The target is a DUF4312 family protein from Erysipelotrichaceae.

Target sequence: MYKPISNFMGNNMESTQVLKTKKMEVKVSISGNDFNDTVGKLFQCMRKEVFQEIGKPVIQMDTEEVYFDDVQKTEKTEKFLFVFMPRKKDYFTITARINVIVKYIDLE

Starting minibinder: QDEDEDEDKKKKKQRKMNKVAQKLFAEFWNELNRALGFAGDDDDDDDDEEAAVRKLETKFAGKLLKEIEKILNQ

Co-folded model of the target and the binder:
């Protein structure tokens, strides 16, 4: 006749879920004179918004879809430094919506 | 009729940009997850982690820029 040692140890493995998944949409509108810098700010703003919205340790982020609502290039002339030295500068505007799937740790 | 053709070209270019961006963002997140997940808060040098993230953001900005310019020039 056996004393049952423990069957509850296997059942206890299901009771804790600290890894959670959330879907969120990040909307970003960025403008600037340097297109490379403007696109860099797009990535930076997206990352910061995800961390701020989640507010807990993020361990994985995946992009589900990206929609560009607006991408514009406008040329502007600057001449306020010297009247006789006009310069052209490109001005870029990017508006995007980014659907992100975030996995994070939630101990509460 | 001519306005309809311009609109179809815009939609096609926008679809191409969305596809390229989706691929580049997925790659960016994978590399970002590596940089943040393995560096953890256990490291004593937070400046190196932030610098690595900024390098990554600049790298993928350059990649996306090249692809957008390609599509806009078609």
């Amino acid at each position: 006749m056996y004393k049952p040692i423990s069957n509850f140890m296997g059942n206890n493995m299901e009771s804790t879920q600290v890894l959670k998944t959330k879907k969120m949409e990040v909307k970003v509108s960025i403008s600037g004179n340097d297109f490379n810098d403007t696109v860099g700010k797009l990535f930076q703003c997206m990352r910061k918004e995800v961390f701020q919205e989640i507010g807990k340790p993020v361990i994985q982020m995946d992009t589900e879809e990206v929609y560009f609502d607006d991408v514009q290039k406008t040329e502007k002339t600057e001449k306020f430094l010297f009247v006789f030295m006009p310069r052209k500068k490109d001005y870029f505007t990017i508006t995007a919506r980014i659907n992100v799937i975030v996995k994070y740790i939630d101990l509460e | 009729q001519d306005e309809d053709e311009d609109e179809d070209k815009k939609k096609k270019k926008q679809r191409k940009m969305n596809k390229v961006a989706q691929k580049l963002f997925a790659e960016f997140w994978n590399e970002l997850n590596r940089a943040l997940g393995f560096a953890g808060d256990d490291d004593d040098d937070d400046d190196d982690e932030e610098a690595a993230v900024r390098k990554l953001e600049t790298k993928f900005a350059g990649k996306l820029l090249k692809e957008i310019e390609k599509i806009l020039n078609q």

Every structure and binding change here comes from computer prediction, with nothing measured in the lab.

The first candidate makes three edits: F25W, N33E and A61M. In the binder's first helix, F25 sits against the target's L42, F43, M46, T63, V66 and I98, and N33 touches its Q60. In the second helix, A61 meets the target's V39. This binder should bind less avidly than the starting design, which remains the working design. No reliable pose emerges. Tryptophan and methionine may crowd their sites, but the three effects can't be separated.

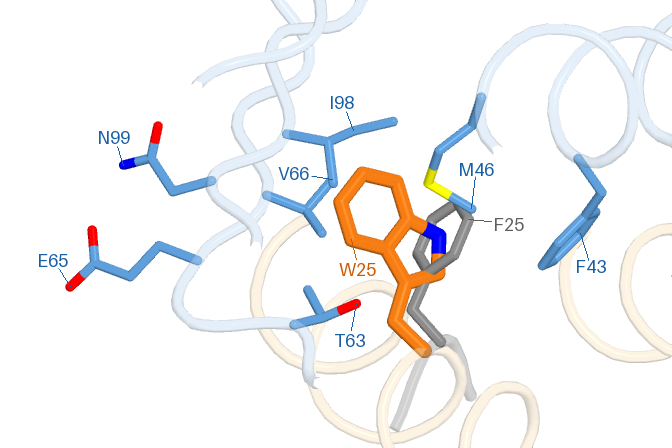
F25W overlaid on the earlier pose near the target's F43, M46 and V66, with the old side chain gray, the new one orange and target residues blue. The close-ups each come from a single predicted structure, whose polar contacts are dashed; the text goes by what most predictions agree on, which may be fewer bonds.

Next come L32R and A61L, replacing a first-helix leucine that rests on the target's R47 and the alanine beside its V39. The variant is expected to fall short of the working design, and its placement is uncertain. An arginine facing R47 could be repelled, and leucine may need more room than position 61 offers.

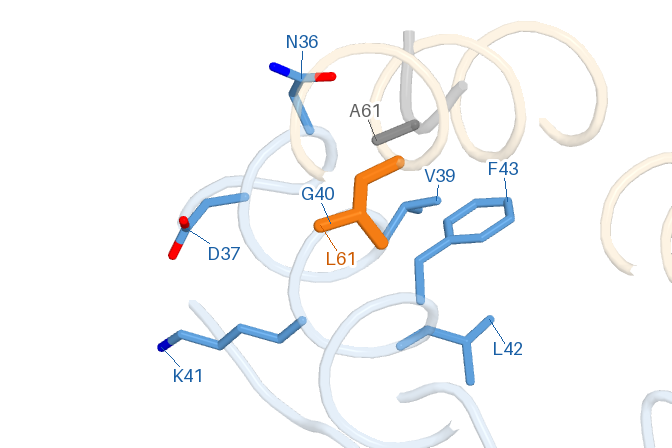
A61L overlaid on the earlier pose, by the target's N36, V39, G40 and F43.

A61V and L65W enlarge two second-helix residues, the alanine on the target's V39 and a leucine on its F35 and N36. The prediction is weaker binding, with no dependable pose. The added bulk, a turn apart, might hold this helix away from the target.

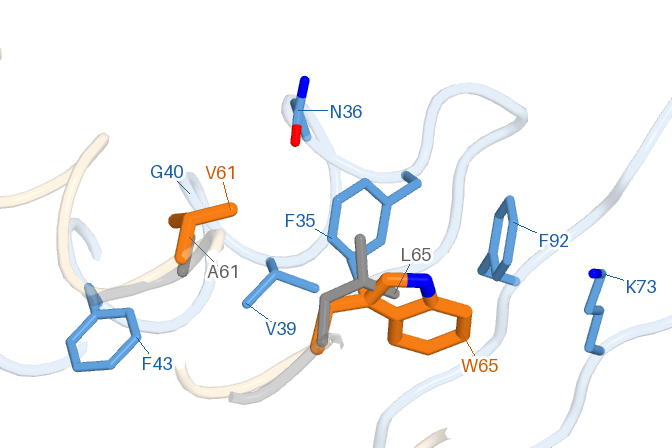
A61V and L65W near the target's F35, N36 and V39.

Now consider Q14R with F28Y, both in the first helix. Q14 hydrogen-bonds to the backbone of the target's F68, while F28 lies on its F43 and M46. Modelled binding hardly changes, and the working design stays. R14 only grazes F68, Y28 keeps both ring contacts, and the binder's F38 picks up the target's V58 and I59. Small gains and losses may cancel.

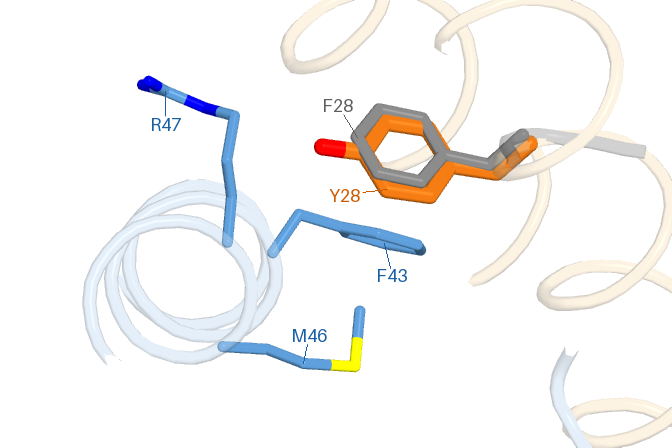
F28Y beside the target's F43, M46 and R47.

E57D shortens a second-helix glutamate that leans on the target's F43 and Q44 and forms a salt bridge with its R47. This edit boosts predicted binding and joins the working design. D57 keeps all the same partners, so the contacts don't explain the gain. Possibly the shorter side chain gives up less freedom in forming the bridge.

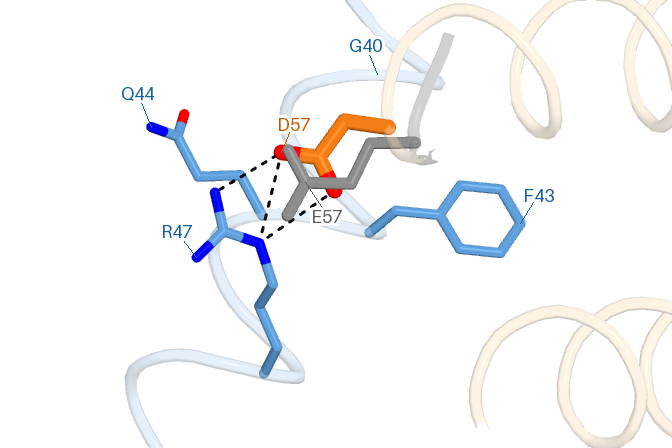
E57D with the target's F43, Q44 and R47.

A26F puts a ring on the first helix where alanine only brushes the target's T63. The computed verdict is strongly destabilizing for binding, and the model can't settle on a pose. With just one edit, the cause is clear, and the likely reason is that a rigid, greasy ring fits poorly against this polar stretch of strand.

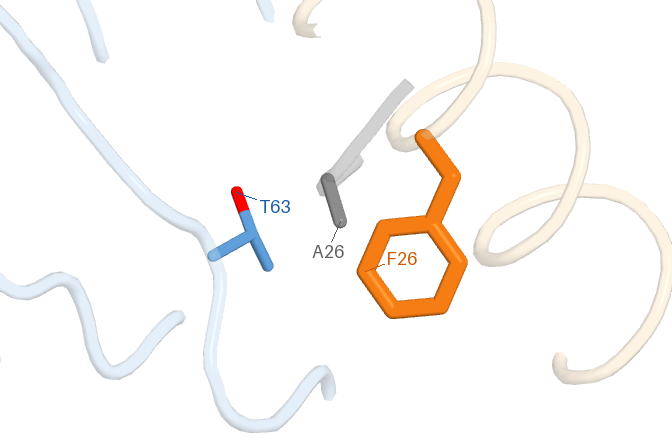
A26F next to the target's T63.

The next candidate combines A26Q, F28Y and W29F. A26 is at the fringe of the target's T63, F28 lies on its F43 and M46, and W29, also in the first helix, now touches its M61. This binder should bind more avidly than the working design, so all three edits carry forward. Q26 still makes little contact, but Y28 adds a hydrogen bond to the target's R47, and F29 nestles among its M46, M61, D62, T63 and V100. The binder's I68 also reaches the target's F68. The smaller ring at 29 may seat better, though the credit belongs to the set.

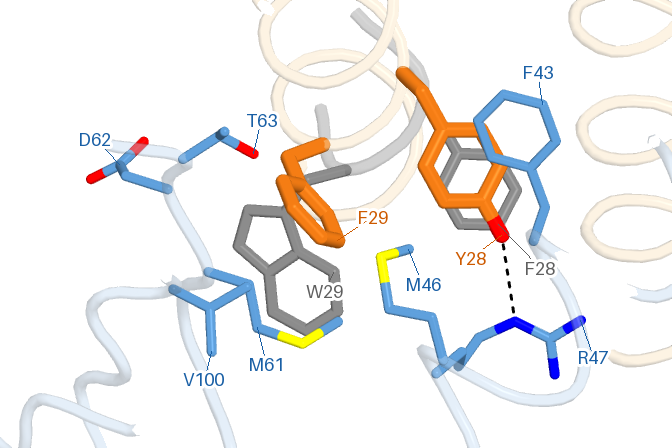
W29F and F28Y among the target's F43, M46, R47, M61 and T63.

N33L replaces an asparagine that touches the target's Q60 and hydrogen-bonds to its M61 backbone, while F60Y alters a second-helix ring resting on its F43. The variant is expected to surpass the working design, and takes its place. L33 covers the target's V58, Q60 and M61, and Y60 stays on F43. The binder's Q26 now bonds to the M61 backbone, and its Q22 shifts from the backbone of the target's E64 to that of T63. Some packing by F25 and Y28 is lost. Leucine may add nonpolar contact while glutamine takes over the backbone bond.

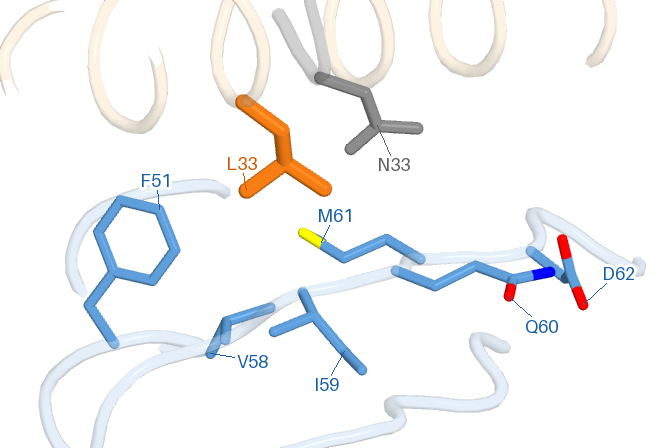
N33L beside the target's V58, Q60 and M61.

F25L and F29Q remove two rings from the first helix. F25 contacts the target's L42, F43, M46, V66 and I98, and F29 its R47, M61 and I98. Here the model says binding gets worse. L25 no longer reaches L42 or V66. Q29 hydrogen-bonds to the target's T63, but the binder's Q26 loses its hold on that side chain. New polar bonds probably can't repay the lost aromatic packing.

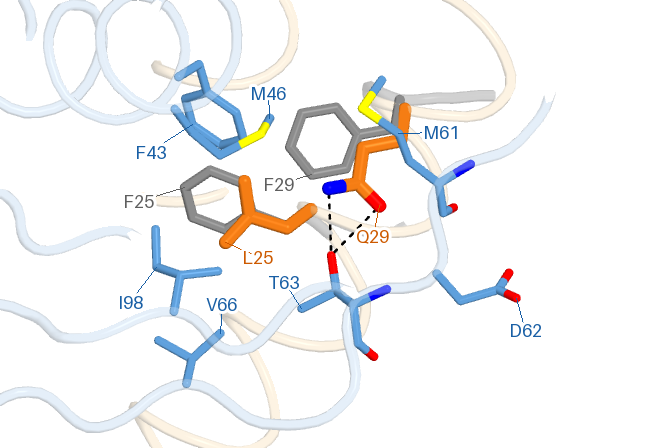
F25L and F29Q facing the target's F43, M46, M61, T63 and I98.

Take Q26S, L32F and A61V together. Q26 bonds to the target's M61 and T63 backbones and the T63 side chain, L32 lies on its R47 and F51, and A61 meets its V39. The trio badly hurts predicted binding. S26 keeps only the T63 backbone bond, F32 has the same partners as leucine, and V61 presses on the target's N36, V39 and F43. Serine looks too short to sustain the network, and valine's extra contacts may reflect crowding.

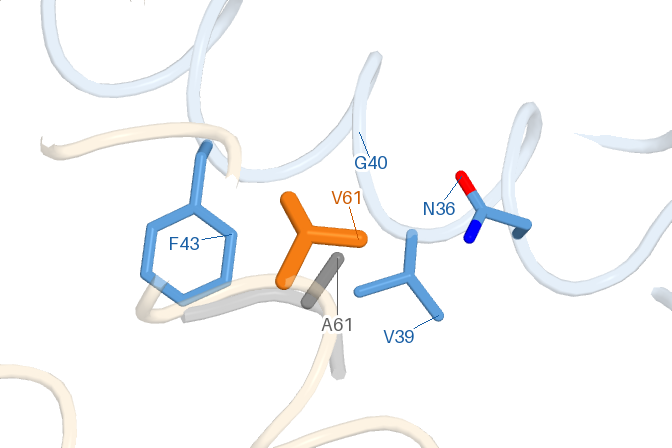
A61V against the target's N36, V39, G40 and F43.

A21L enlarges a first-helix alanine lying on the target's V66 and F68, and Q26H replaces the glutamine bonded to its M61 and T63. These edits sharply reduce modelled binding. H26 touches the target's D62 but makes none of the old hydrogen bonds. L21 keeps its partners, while the binder's N18 and Q22 lose their packing on V66. The missing bonds, a helix nudged outward by leucine, or both could be responsible.

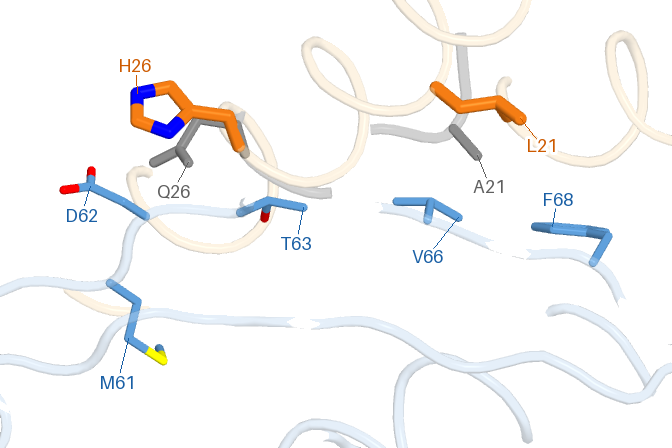
Q26H and A21L along the target's M61, D62, T63, V66 and F68.

L36Y and L64M change a leucine in each helix, the first touching the target's F51 and the second its V39 and F43. The pair comes out as destabilizing for predicted binding. The binder adopts a different pose, with Y36 on the target's F43 and M64 on its F35 and V39. The leucines may help set the original alignment.

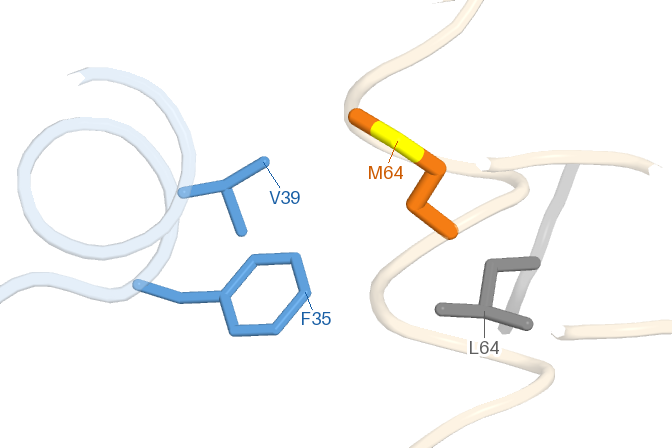
L64M near the target's F35 and V39, with the old binder overlaid on the new pose.

D57S, Y60V and A61L all fall in the second helix. D57 touches the target's Q44 and pairs with its R47, Y60 rests on F43, and A61 on V39. This binder should bind far less avidly than the working design, and it has no trustworthy pose. It gives up a charge and a ring while again enlarging position 61, any of which could be costly.

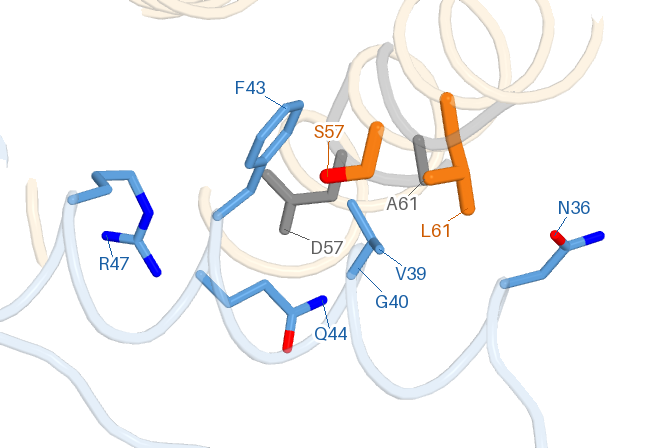
A61L and D57S near the target's V39, F43, Q44 and R47.

Then come L32E and R54Y. L32 lies against the target's R47 and F51, while R54, in the second helix, has no lasting contact. The variant is expected to fall well short of the working design. E32 keeps both neighbors and adds a salt bridge to R47, Y54 stays out of contact, and the binder's F25 loses the target's V66. A charge may be unwelcome beside F51, especially with D57 already serving R47, though Y54 could matter indirectly.

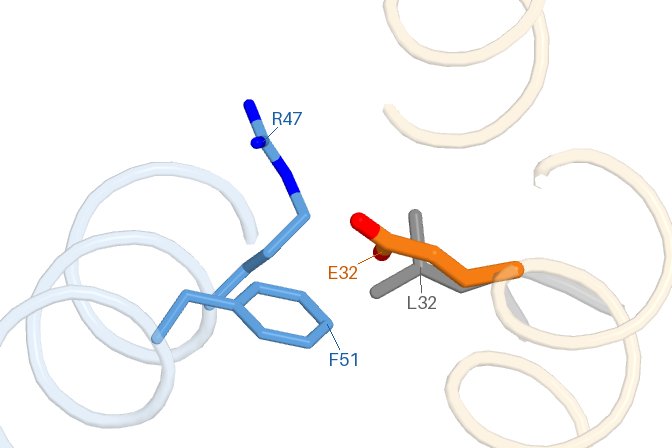
L32E between the target's R47 and F51.

L65S and I68M sit late in the second helix. L65 touches the target's F35, N36 and V39, while the binder's I68 just skims the target's F68. The model says this one binds better, and it becomes the working design. S65 stays against F35 and V39 and hydrogen-bonds to N36. M68 spans the target's F35, F68 and V71, and the binder's E69 also reaches F35, although Q22, F29 and A61 each shed a contact. A small polar residue and a long flexible one plausibly let this end settle closer.

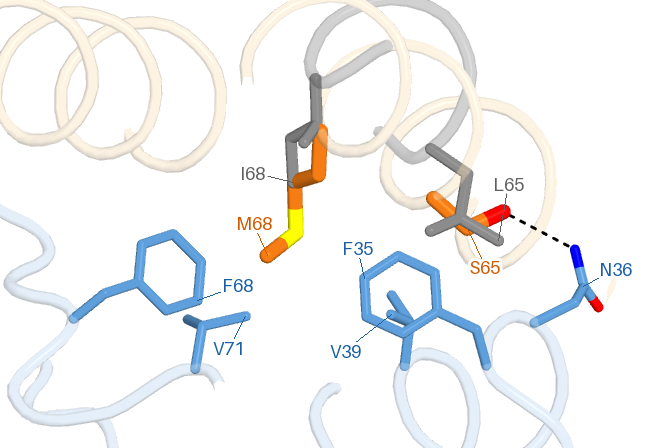
L65S and I68M with the target's F35, N36, V39, F68 and V71.

Consider D8K, F38K and L72M. The binder's D8 and F38, in the first helix, make no persistent contact, and L72, in the second, grazes the target's V71. Predicted binding is about the same, so the edits are left behind. Neither lysine engages the target, and M72 touches its F35. These positions seem too peripheral to matter much.

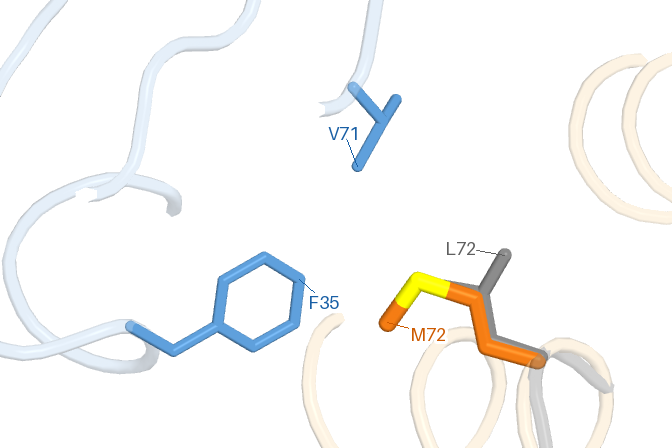
L72M near the target's F35 and V71.

Q14R returns alongside V53I. Q14 rests on the target's F68 and bonds to its backbone, and V53, in the second helix, touches its R47. In this binder, the edits greatly reduce predicted binding. The pose changes, with R14 forming a salt bridge to the target's D69 and I53 lying on its Q44. Q14R was tolerated earlier, which casts suspicion on V53I, but the surrounding design has changed too.

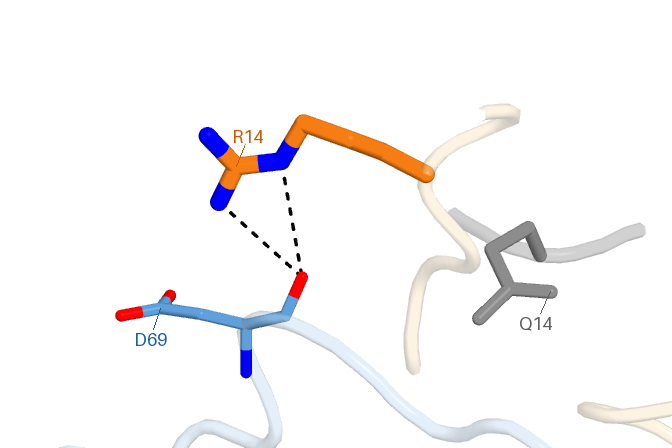
Q14R by the target's D69, with the old binder overlaid on the new pose.

The best design overall carries A26Q, F28Y, W29F, N33L, E57D, F60Y, L65S and I68M. It has a confidently modelled interface and is predicted to bind far better than the start.

Final sequence: QDEDEDEDKKKKKQRKMNKVAQKLFQEYFNELLRALGFAGDDDDDDDDEEAAVRKLDTKYAGKLSKEMEKILNQ

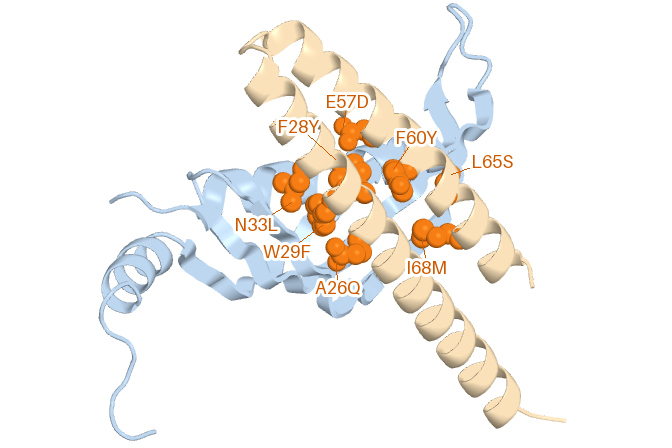
The whole final complex, with the target pale blue, the binder pale orange and side chains that differ from the start as orange spheres.

The predictions favor two binder helices covering the nonpolar surface between the target's helix and strands. Phenylalanines at binder positions 25 and 29 form the center, against the target's L42, F43, M46, M61, V66 and I98. Tyrosines at 28 and 60 flank its F43, leucines at 32, 33, 36 and 64 extend the packing, and methionine at 68 reaches its F35, F68 and V71.

Polar side chains are favored where they have specific partners. The binder's Q14, N18, Q22 and Q26 bond to the target's strand backbone, D57 and Y28 engage its R47, and S65 bonds to its N36.

The predictions argue against enlarging A61, shrinking both central rings, placing a charge at 32, or putting a ring or a short serine at 26. Apart from E57D and A26F, these lessons rest on combined edits, so the role of each position remains an inference.